The target is an HTH arsR-type domain-containing protein from Desulfurococcaceae.

Target sequence: MSRREIDDVLLSKARVKILKKLLSKGEMNISQIIDETRLNYNTVVKHLEYLTNAGLVEELRLGRARVFRPNWLNPKVRVLEALLNELSLLEEGV

Starting binder sequence: DSARIRRAVRRFFRRLFRLIRELRRSNNSDDPEFIFDIMALLVDDFFDDDDEDERSPRRRARRRAIIRAFDAAIDAMREELRDA

The predicted pose of the binder on its target:
């Protein structure tokens, strides 16, 4: 797979917003993701399926509820979390 | 202080670079270079919803310095991995 094909799939701003919220908040259902990102239902579902298939997010079935969380076993997820933490530290001026 | 921010970001990315190289050795199916694209987008998105200090000239300058330092570090890591 060429870099451009991977870039097209991974560089969606909507997808990054969902991933950022999950990294920050932990577990979220679809309604919470919609509320936090201001994205519509179809967009959220599409990108959650992509992120799950890419191994960055995992889905939990809790009865009827669909709950999503970062795949903390994936080293890429740990890298992205570390980035967000460093941004927070520098923004706070510490 | 832009110089302090640049130094902190360089130290952080040195540590991060070791992790990314280990990812490549684990025979991951994803190309590690594309994680840098996600990182750049995360940096931009992080500052979309600014705090109450967004009107402070000092706070705005710090934010710009952070963005510039992260973008430069990400680009440098792409170059190092491409050359390796």
């Amino acid at each position: 797979m060429s870099r451009r094909e991977i870039d097209d799939v991974l560089l969606s701003k909507a997808r990054v917003k969902i991933l950022k919220k999950l990294l920050s908040k932990g577990e979220m259902n679809i309604s919470q993701i919609i509320d936090e990102t201001r994205l519509n239902y179809n967009t959220v579902v599409k990108h959650l399926e992509y992120l799950t298939n890419a191994g960055l997010v995992e889905e939990l079935r809790l009865g009827r509820a669909r709950v999503f969380r970062p795949n903390w076993l994936n080293p890429k997820v740990r890298v992205l979390e570390a980035l967000l933490n460093e941004l927070s530290l520098l923004e706070e001026g510490v | 202080d832009s110089a302090r921010i640049r130094r902190a970001v360089r130290r952080f990315f040195r540590r991060l670079f070791r992790l990314i190289r280990e990812l490549r050795r684990s025979n991951n199916s994803d190309d590690p270079e594309f994680i840098f694209d996600i990182m750049a987008l995360l940096v931009d998105d992080f500052f979309d919803d600014d705090d109450e200090d967004e009107r402070s000239p000092r706070r705005r300058a710090r934010r710009r310095a952070i963005i510039r330092a992260f973008d430069a570090a990400i680009d440098a890591m792409r170059e190092e991995l491409r050359d390796a």

Every structure and binding effect described here is predicted by computation, not measured.

## Variant 1

Binder L23 rests against target P75 and K76, and binder D30 forms a salt bridge with K76. Is binding preserved, improved, or reduced following L23->R and D30->L?

Prediction: Greatly reduced. The binder cannot be placed reliably on the target. Removing an acid and adding a positive charge beside target K76 probably turns attraction into repulsion. The starting design remains the baseline.

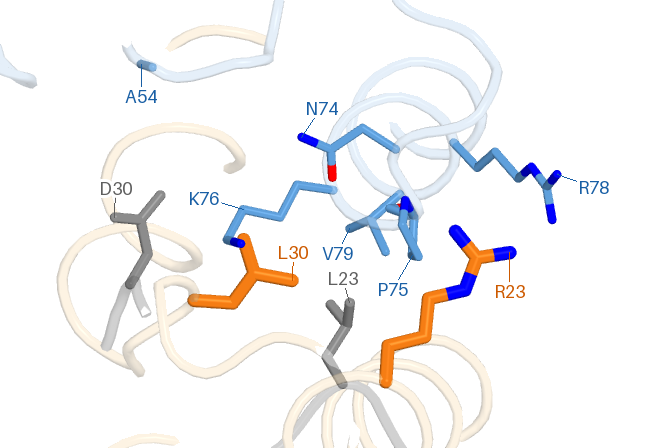
L23->R and D30->L, overlaid on the earlier pose near target P75 and K76, with old side chains gray, new ones orange and target residues blue. These views use one predicted model apiece and draw its polar contacts as dashes; the discussion ignores those that don't recur across predictions.

## Variant 2

Binder A8 grazes target E86 and L90, L19 contacts target V79, and F70 lies against target L83, E86, L87 and L90. Is the A8->R, L19->M, F70->M variant affinity-enhancing, affinity-reducing, or neutral?

Prediction: Affinity-enhancing. R8 forms a salt bridge with target E86, lies along L90 and hydrogen-bonds to the V94 backbone. M19 reaches target R78 as well as V79, while M70 keeps only L83 and L87. The new charge pair plausibly helps, though no edit is tested alone. All three enter the baseline.

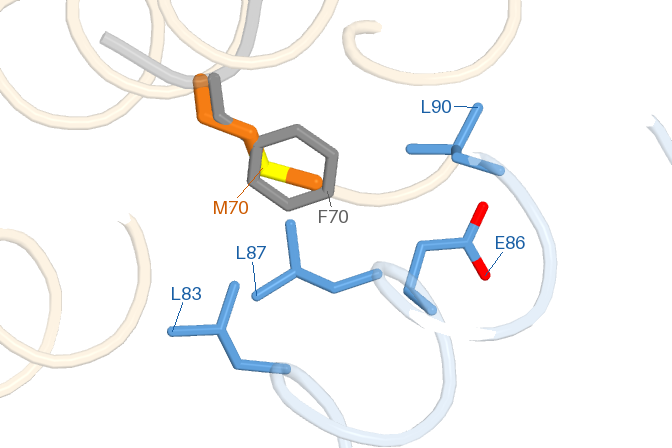
F70->M beside target L83, E86, L87 and L90.

## Variant 3

Binder F12, in the first helix, covers target A82, L83 and E86, and I38, in the second, touches target L80. Do F12->G and I38->P disrupt association with the target?

Prediction: Yes, severely. No dependable bound arrangement emerges. Glycine removes a large hydrophobic surface and proline interrupts a helix's backbone hydrogen bonds, so either could be responsible. The baseline stays.

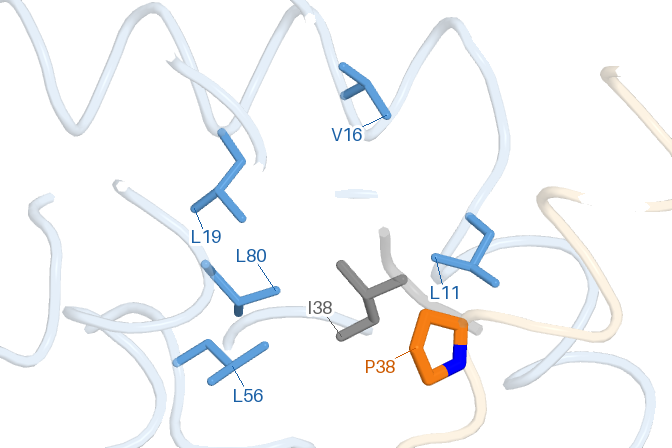
I38->P near target V16, L19 and L80.

## Variant 4

Binder R8 pairs with target E86 and touches L90 and V94, while L41 sits against target S12 and V16. Is binding preserved, improved, or reduced following R8->W and L41->A?

Prediction: Reduced. W8 hydrogen-bonds to target E86 and still meets L90 and V94, but cannot form a salt bridge, a role binder R15 takes up. A41 reaches only target V16. Poorer charge pairing at position 8 or thinner packing at 41 may explain the loss. Neither edit is kept.

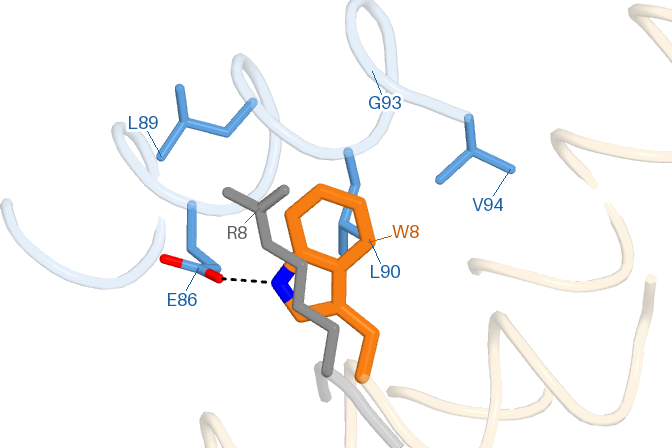
R8->W beside target E86, L90 and V94.

## Variant 5

Binder F13 only brushes target L83, and I38 contacts target L80. Would the F13->Y, I38->L variant be classed as affinity-enhancing, affinity-reducing, or neutral?

Prediction: Neutral. Y13 makes no lasting target contact, and L38 meets target L80 as isoleucine does. Position 13 seems peripheral, and position 38 appears to accept a similar-sized hydrophobic residue that suits a helix. The baseline is unchanged.

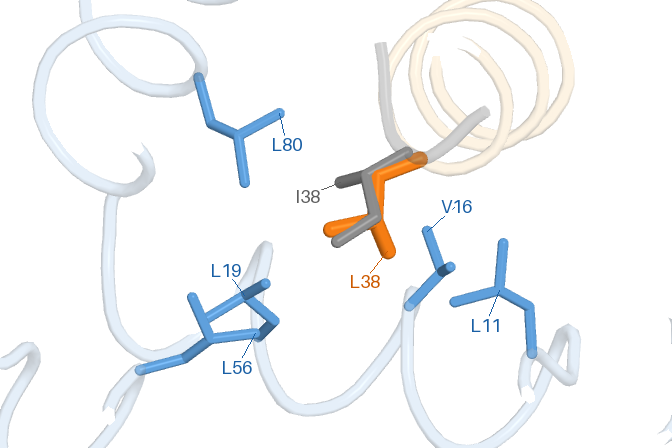
I38->L near target V16, L19 and L80.

## Variant 6

Binder M19 touches target R78 and V79, L42 nestles among target V16, K20, L80 and L83, and D45 forms a salt bridge with K20. Do M19->W, L42->M and D45->Q disrupt association?

Prediction: Yes, association is disrupted. W19 keeps the same partners, but M42 retains only target L80. Q45 hydrogen-bonds to the backbone at target K13 and K17 and gives up the salt bridge. A looser fit at 42 and the missing charge at 45 are likely costs. The edits are dropped.

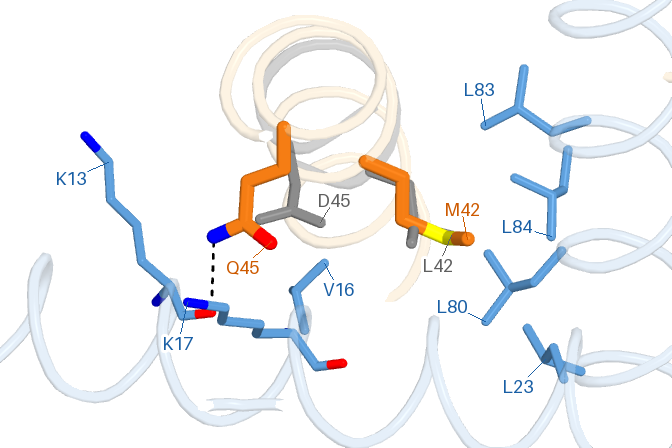
L42->M and D45->Q among target K13, V16, K17, L80 and L83.

## Variant 7

Binder I35 lies against target K76 and L80, while D50, in a loop, has no regular partner on the target. Is binding preserved, improved, or reduced following I35->L and D50->V?

Prediction: Improved. L35 adds target V79 to its contacts, and V50 stays clear of the target. Binder D45 and D49 gain salt bridges with target K17 and K20, respectively. Leucine may fit the hydrophobic patch better, or the loop edit may reposition nearby acids. Both edits join the baseline.

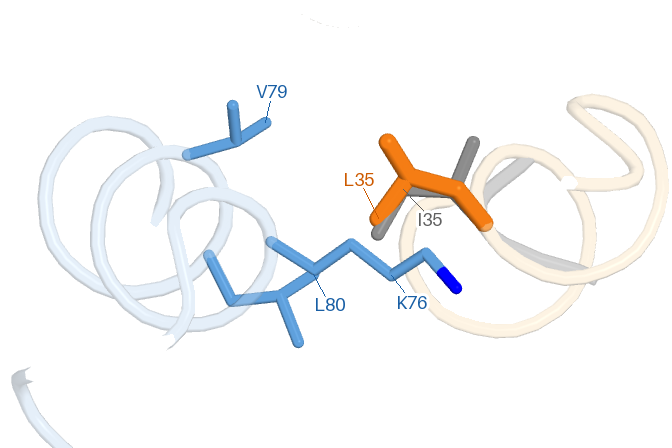
I35->L beside target K76, V79 and L80.

## Variant 8

Binder R15 has a marginal contact with target E86, I20 rests on target V79, and L41 meets target S12 and V16. Is the R15->K, I20->Q, L41->F variant affinity-enhancing, affinity-reducing, or neutral?

Prediction: Strongly affinity-reducing. K15 has no stable target contact, and Q20 scarcely reaches target V79. F41 extends to target V9, but binder D45 loses its salt bridge with target K17. Altered packing around V79, or a bulky ring shifting the second helix, could be the cause. The baseline stands.

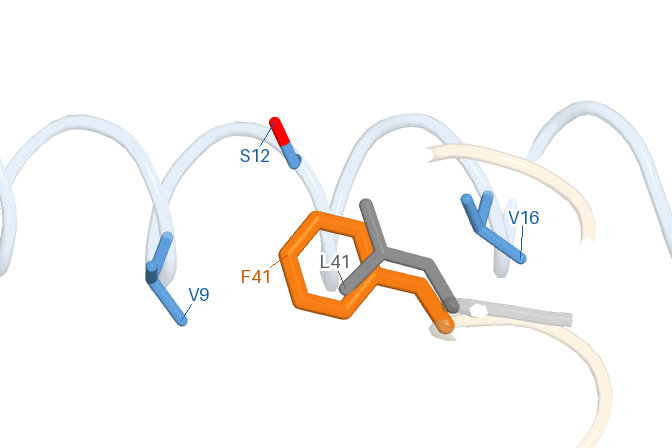
L41->F beside target V9, S12 and V16.

## Variant 9

Binder L42 contacts target V16, K20, L80 and L83, and M70 contacts target L83 and L87. Do L42->W and M70->I disrupt association?

Prediction: Yes, severely. W42 additionally reaches target L23 and L84, whereas I70 only skims target L87 and L90. Binder L35, V43 and D45 lose their contacts with target V79, L83 and K17, respectively. Tryptophan may wedge the surfaces apart despite touching more, and isoleucine may substitute poorly for flexible methionine. Neither is kept.

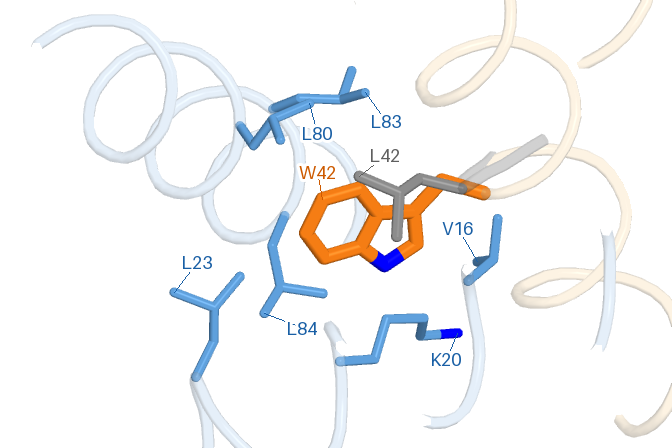
L42->W among target V16, K20, L23, L80, L83 and L84.

## Variant 10

Binder F34 touches target L56, F46 lies on target L87 and S88, and I66 meets target L90. Is binding preserved, improved, or reduced following F34->R, F46->Y and I66->V?

Prediction: Reduced. R34 leaves target L56 and just grazes Y50, while V66 still meets target L90. Y46 gains hydrogen bonds to target E91 and the S88 backbone, but binder D45 loses its bridge to target K17. The new bonds may not repay the cost of shielding a hydroxyl from water, though the other edits could be responsible. The baseline holds.

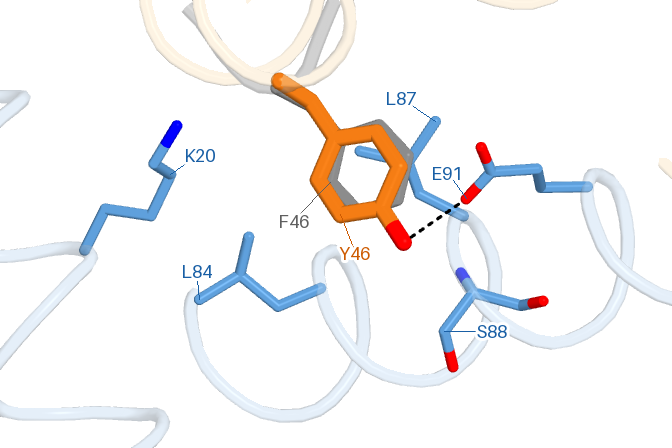
F46->Y beside target L84, L87, S88 and E91.

## Variant 11

Binder M19 contacts target R78 and V79, D49 pairs with target K20, and R63 lightly touches target E91. Does the M19->Q, D49->E, R63->L variant count as affinity-enhancing, affinity-reducing, or neutral?

Prediction: Neutral. Q19 has only faint contact with target V79, E49 preserves the salt bridge, and L63 settles against target E91 and V94. Either acid seems able to serve at 49, and the gain at 63 may offset the loss at 19. The edits are not carried forward.

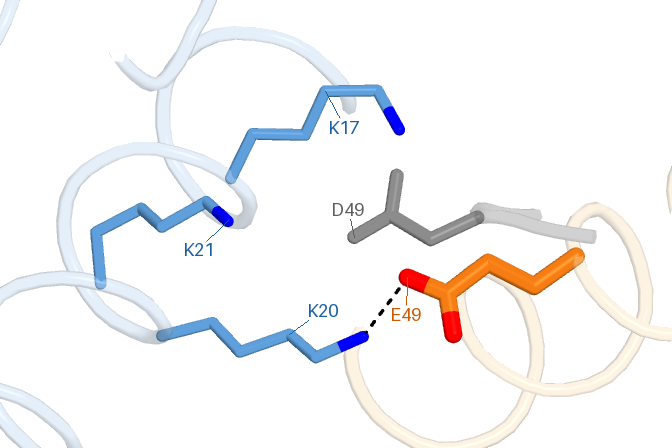
D49->E near target K17, K20 and K21.

## Variant 12

Binder F46 rests on target L87 and S88, and R59 forms a salt bridge with target E91. Do F46->M and R59->V disrupt association?

Prediction: Yes, association is disrupted. M46 touches target L87 and E91, but V59 no longer engages the target, and binder D45 loses its pairing with target K17. The missing salt bridges probably matter, as may the loss of phenylalanine's broad nonpolar face. The baseline stays.

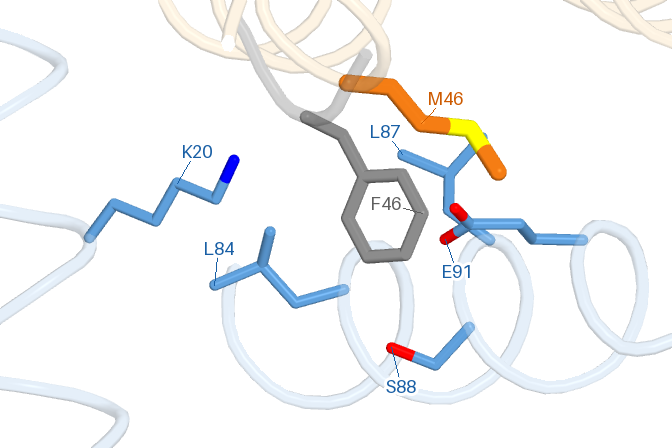
F46->M beside target L87, S88 and E91.

## Variant 13

Binder I20 sits against target V79, and M70 against target L83 and L87. Is binding preserved, improved, or reduced following I20->L and M70->Y?

Prediction: Greatly reduced. L20 still meets target V79, and Y70 keeps methionine's partners while adding L90, so the contacts do not explain the drop. As with variants 8 and 9, replacing I20 or M70 accompanies a large loss, hinting that exact shape matters at one or both. Neither edit is kept.

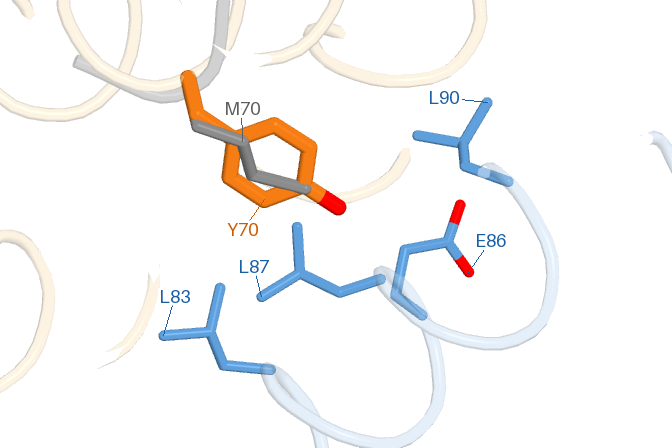
M70->Y beside target L83, E86, L87 and L90.

## Variant 14

Binder F34 contacts target L56, and I67 makes no consistent contact with the target. Is the F34->E, I67->R variant affinity-enhancing, affinity-reducing, or neutral?

Prediction: Affinity-enhancing. E34 exchanges the L56 contact for a hydrogen bond with target Y50, while R67 remains off the interface. Glutamate can accept a bond from the tyrosine hydroxyl, which may suit this spot better than the arginine of variant 10. An indirect effect of R67 is also possible. Both edits enter the baseline.

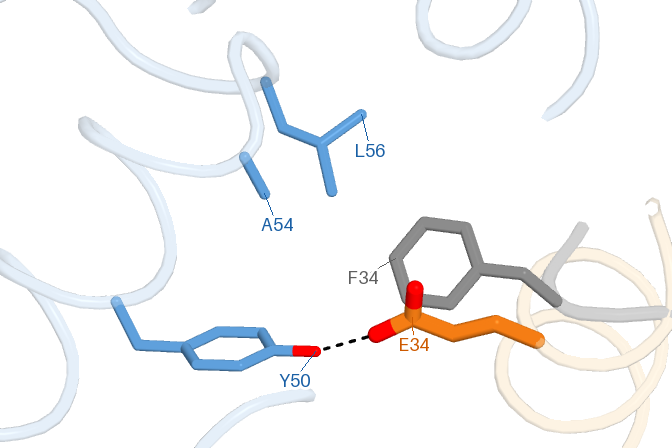
F34->E near target Y50, A54 and L56.

## Variant 15

Binder R21 has no lasting target contact, and D48 only just reaches target K13. Do R21->K and D48->E disrupt association?

Prediction: No, association is essentially unaffected. K21 also stays off the target, while the longer E48 forms a salt bridge with target K13. That pair may be too exposed to water to contribute much. The baseline is unchanged.

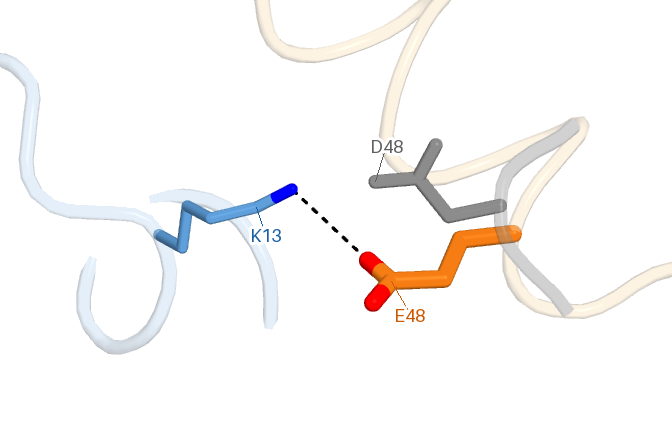
D48->E beside target K13.

## Variant 16

Binder R11 does not steadily engage the target, and D48 brushes target K13. Is binding preserved, improved, or reduced following R11->G and D48->E?

Prediction: Preserved. G11 makes no regular target contact, and E48 again pairs with target K13. The repeated result suggests that this salt bridge adds little. Neither edit is carried forward.

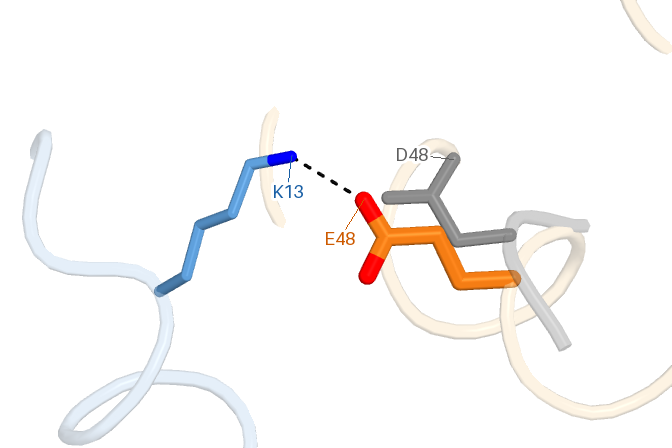
D48->E next to target K13.

## What the target wants from a binder

The best design is variant 14, carrying A8->R, L19->M, F34->E, I35->L, D50->V, I67->R and F70->M. It is predicted to bind far better than the start, with a confidently modelled interface.

Final binder sequence: DSARIRRRVRRFFRRLFRMIRELRRSNNSDDPEELFDIMALLVDDFFDDVDEDERSPRRRARRRAIRRAMDAAIDAMREELRDA

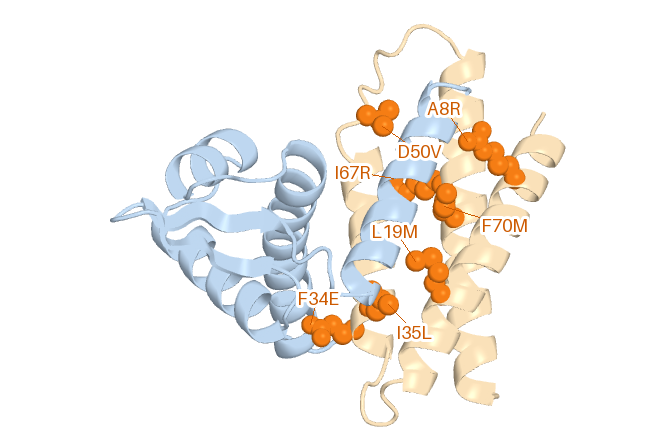
The final complex, with the target pale blue, the binder pale orange and side chains that differ from the start as orange spheres.

The predictions favor close-fitting hydrophobic side chains along the target's V79, L80, L83, L87 and L90, and around V16. The binder supplies F12, L16, M19, I20 and L23 from its first helix, L35, I38, M39, L41, L42, V43, F46 and F47 from its second, and I66 and M70 from its third.

Around this core, they favor complementary polar groups: binder acids at 30 and 45 facing target K76, K17 and K20, arginines at 8 and 59 facing target E86 and E91, and glutamate at 34 for target Y50. Binder positions 11, 13, 21 and 48 appear tolerant of the changes tried.

The predictions disfavor removing those charges, placing arginine beside target K76, putting glycine or proline at helical contact positions, and replacing binder I20, L41, L42, F46 or M70. Because edits come in groups, these warnings about single positions are inferences. Extra contacts alone are a poor guide, since variants with larger aromatic residues at 41, 42 or 70 touch more of the target there yet are predicted to bind much worse.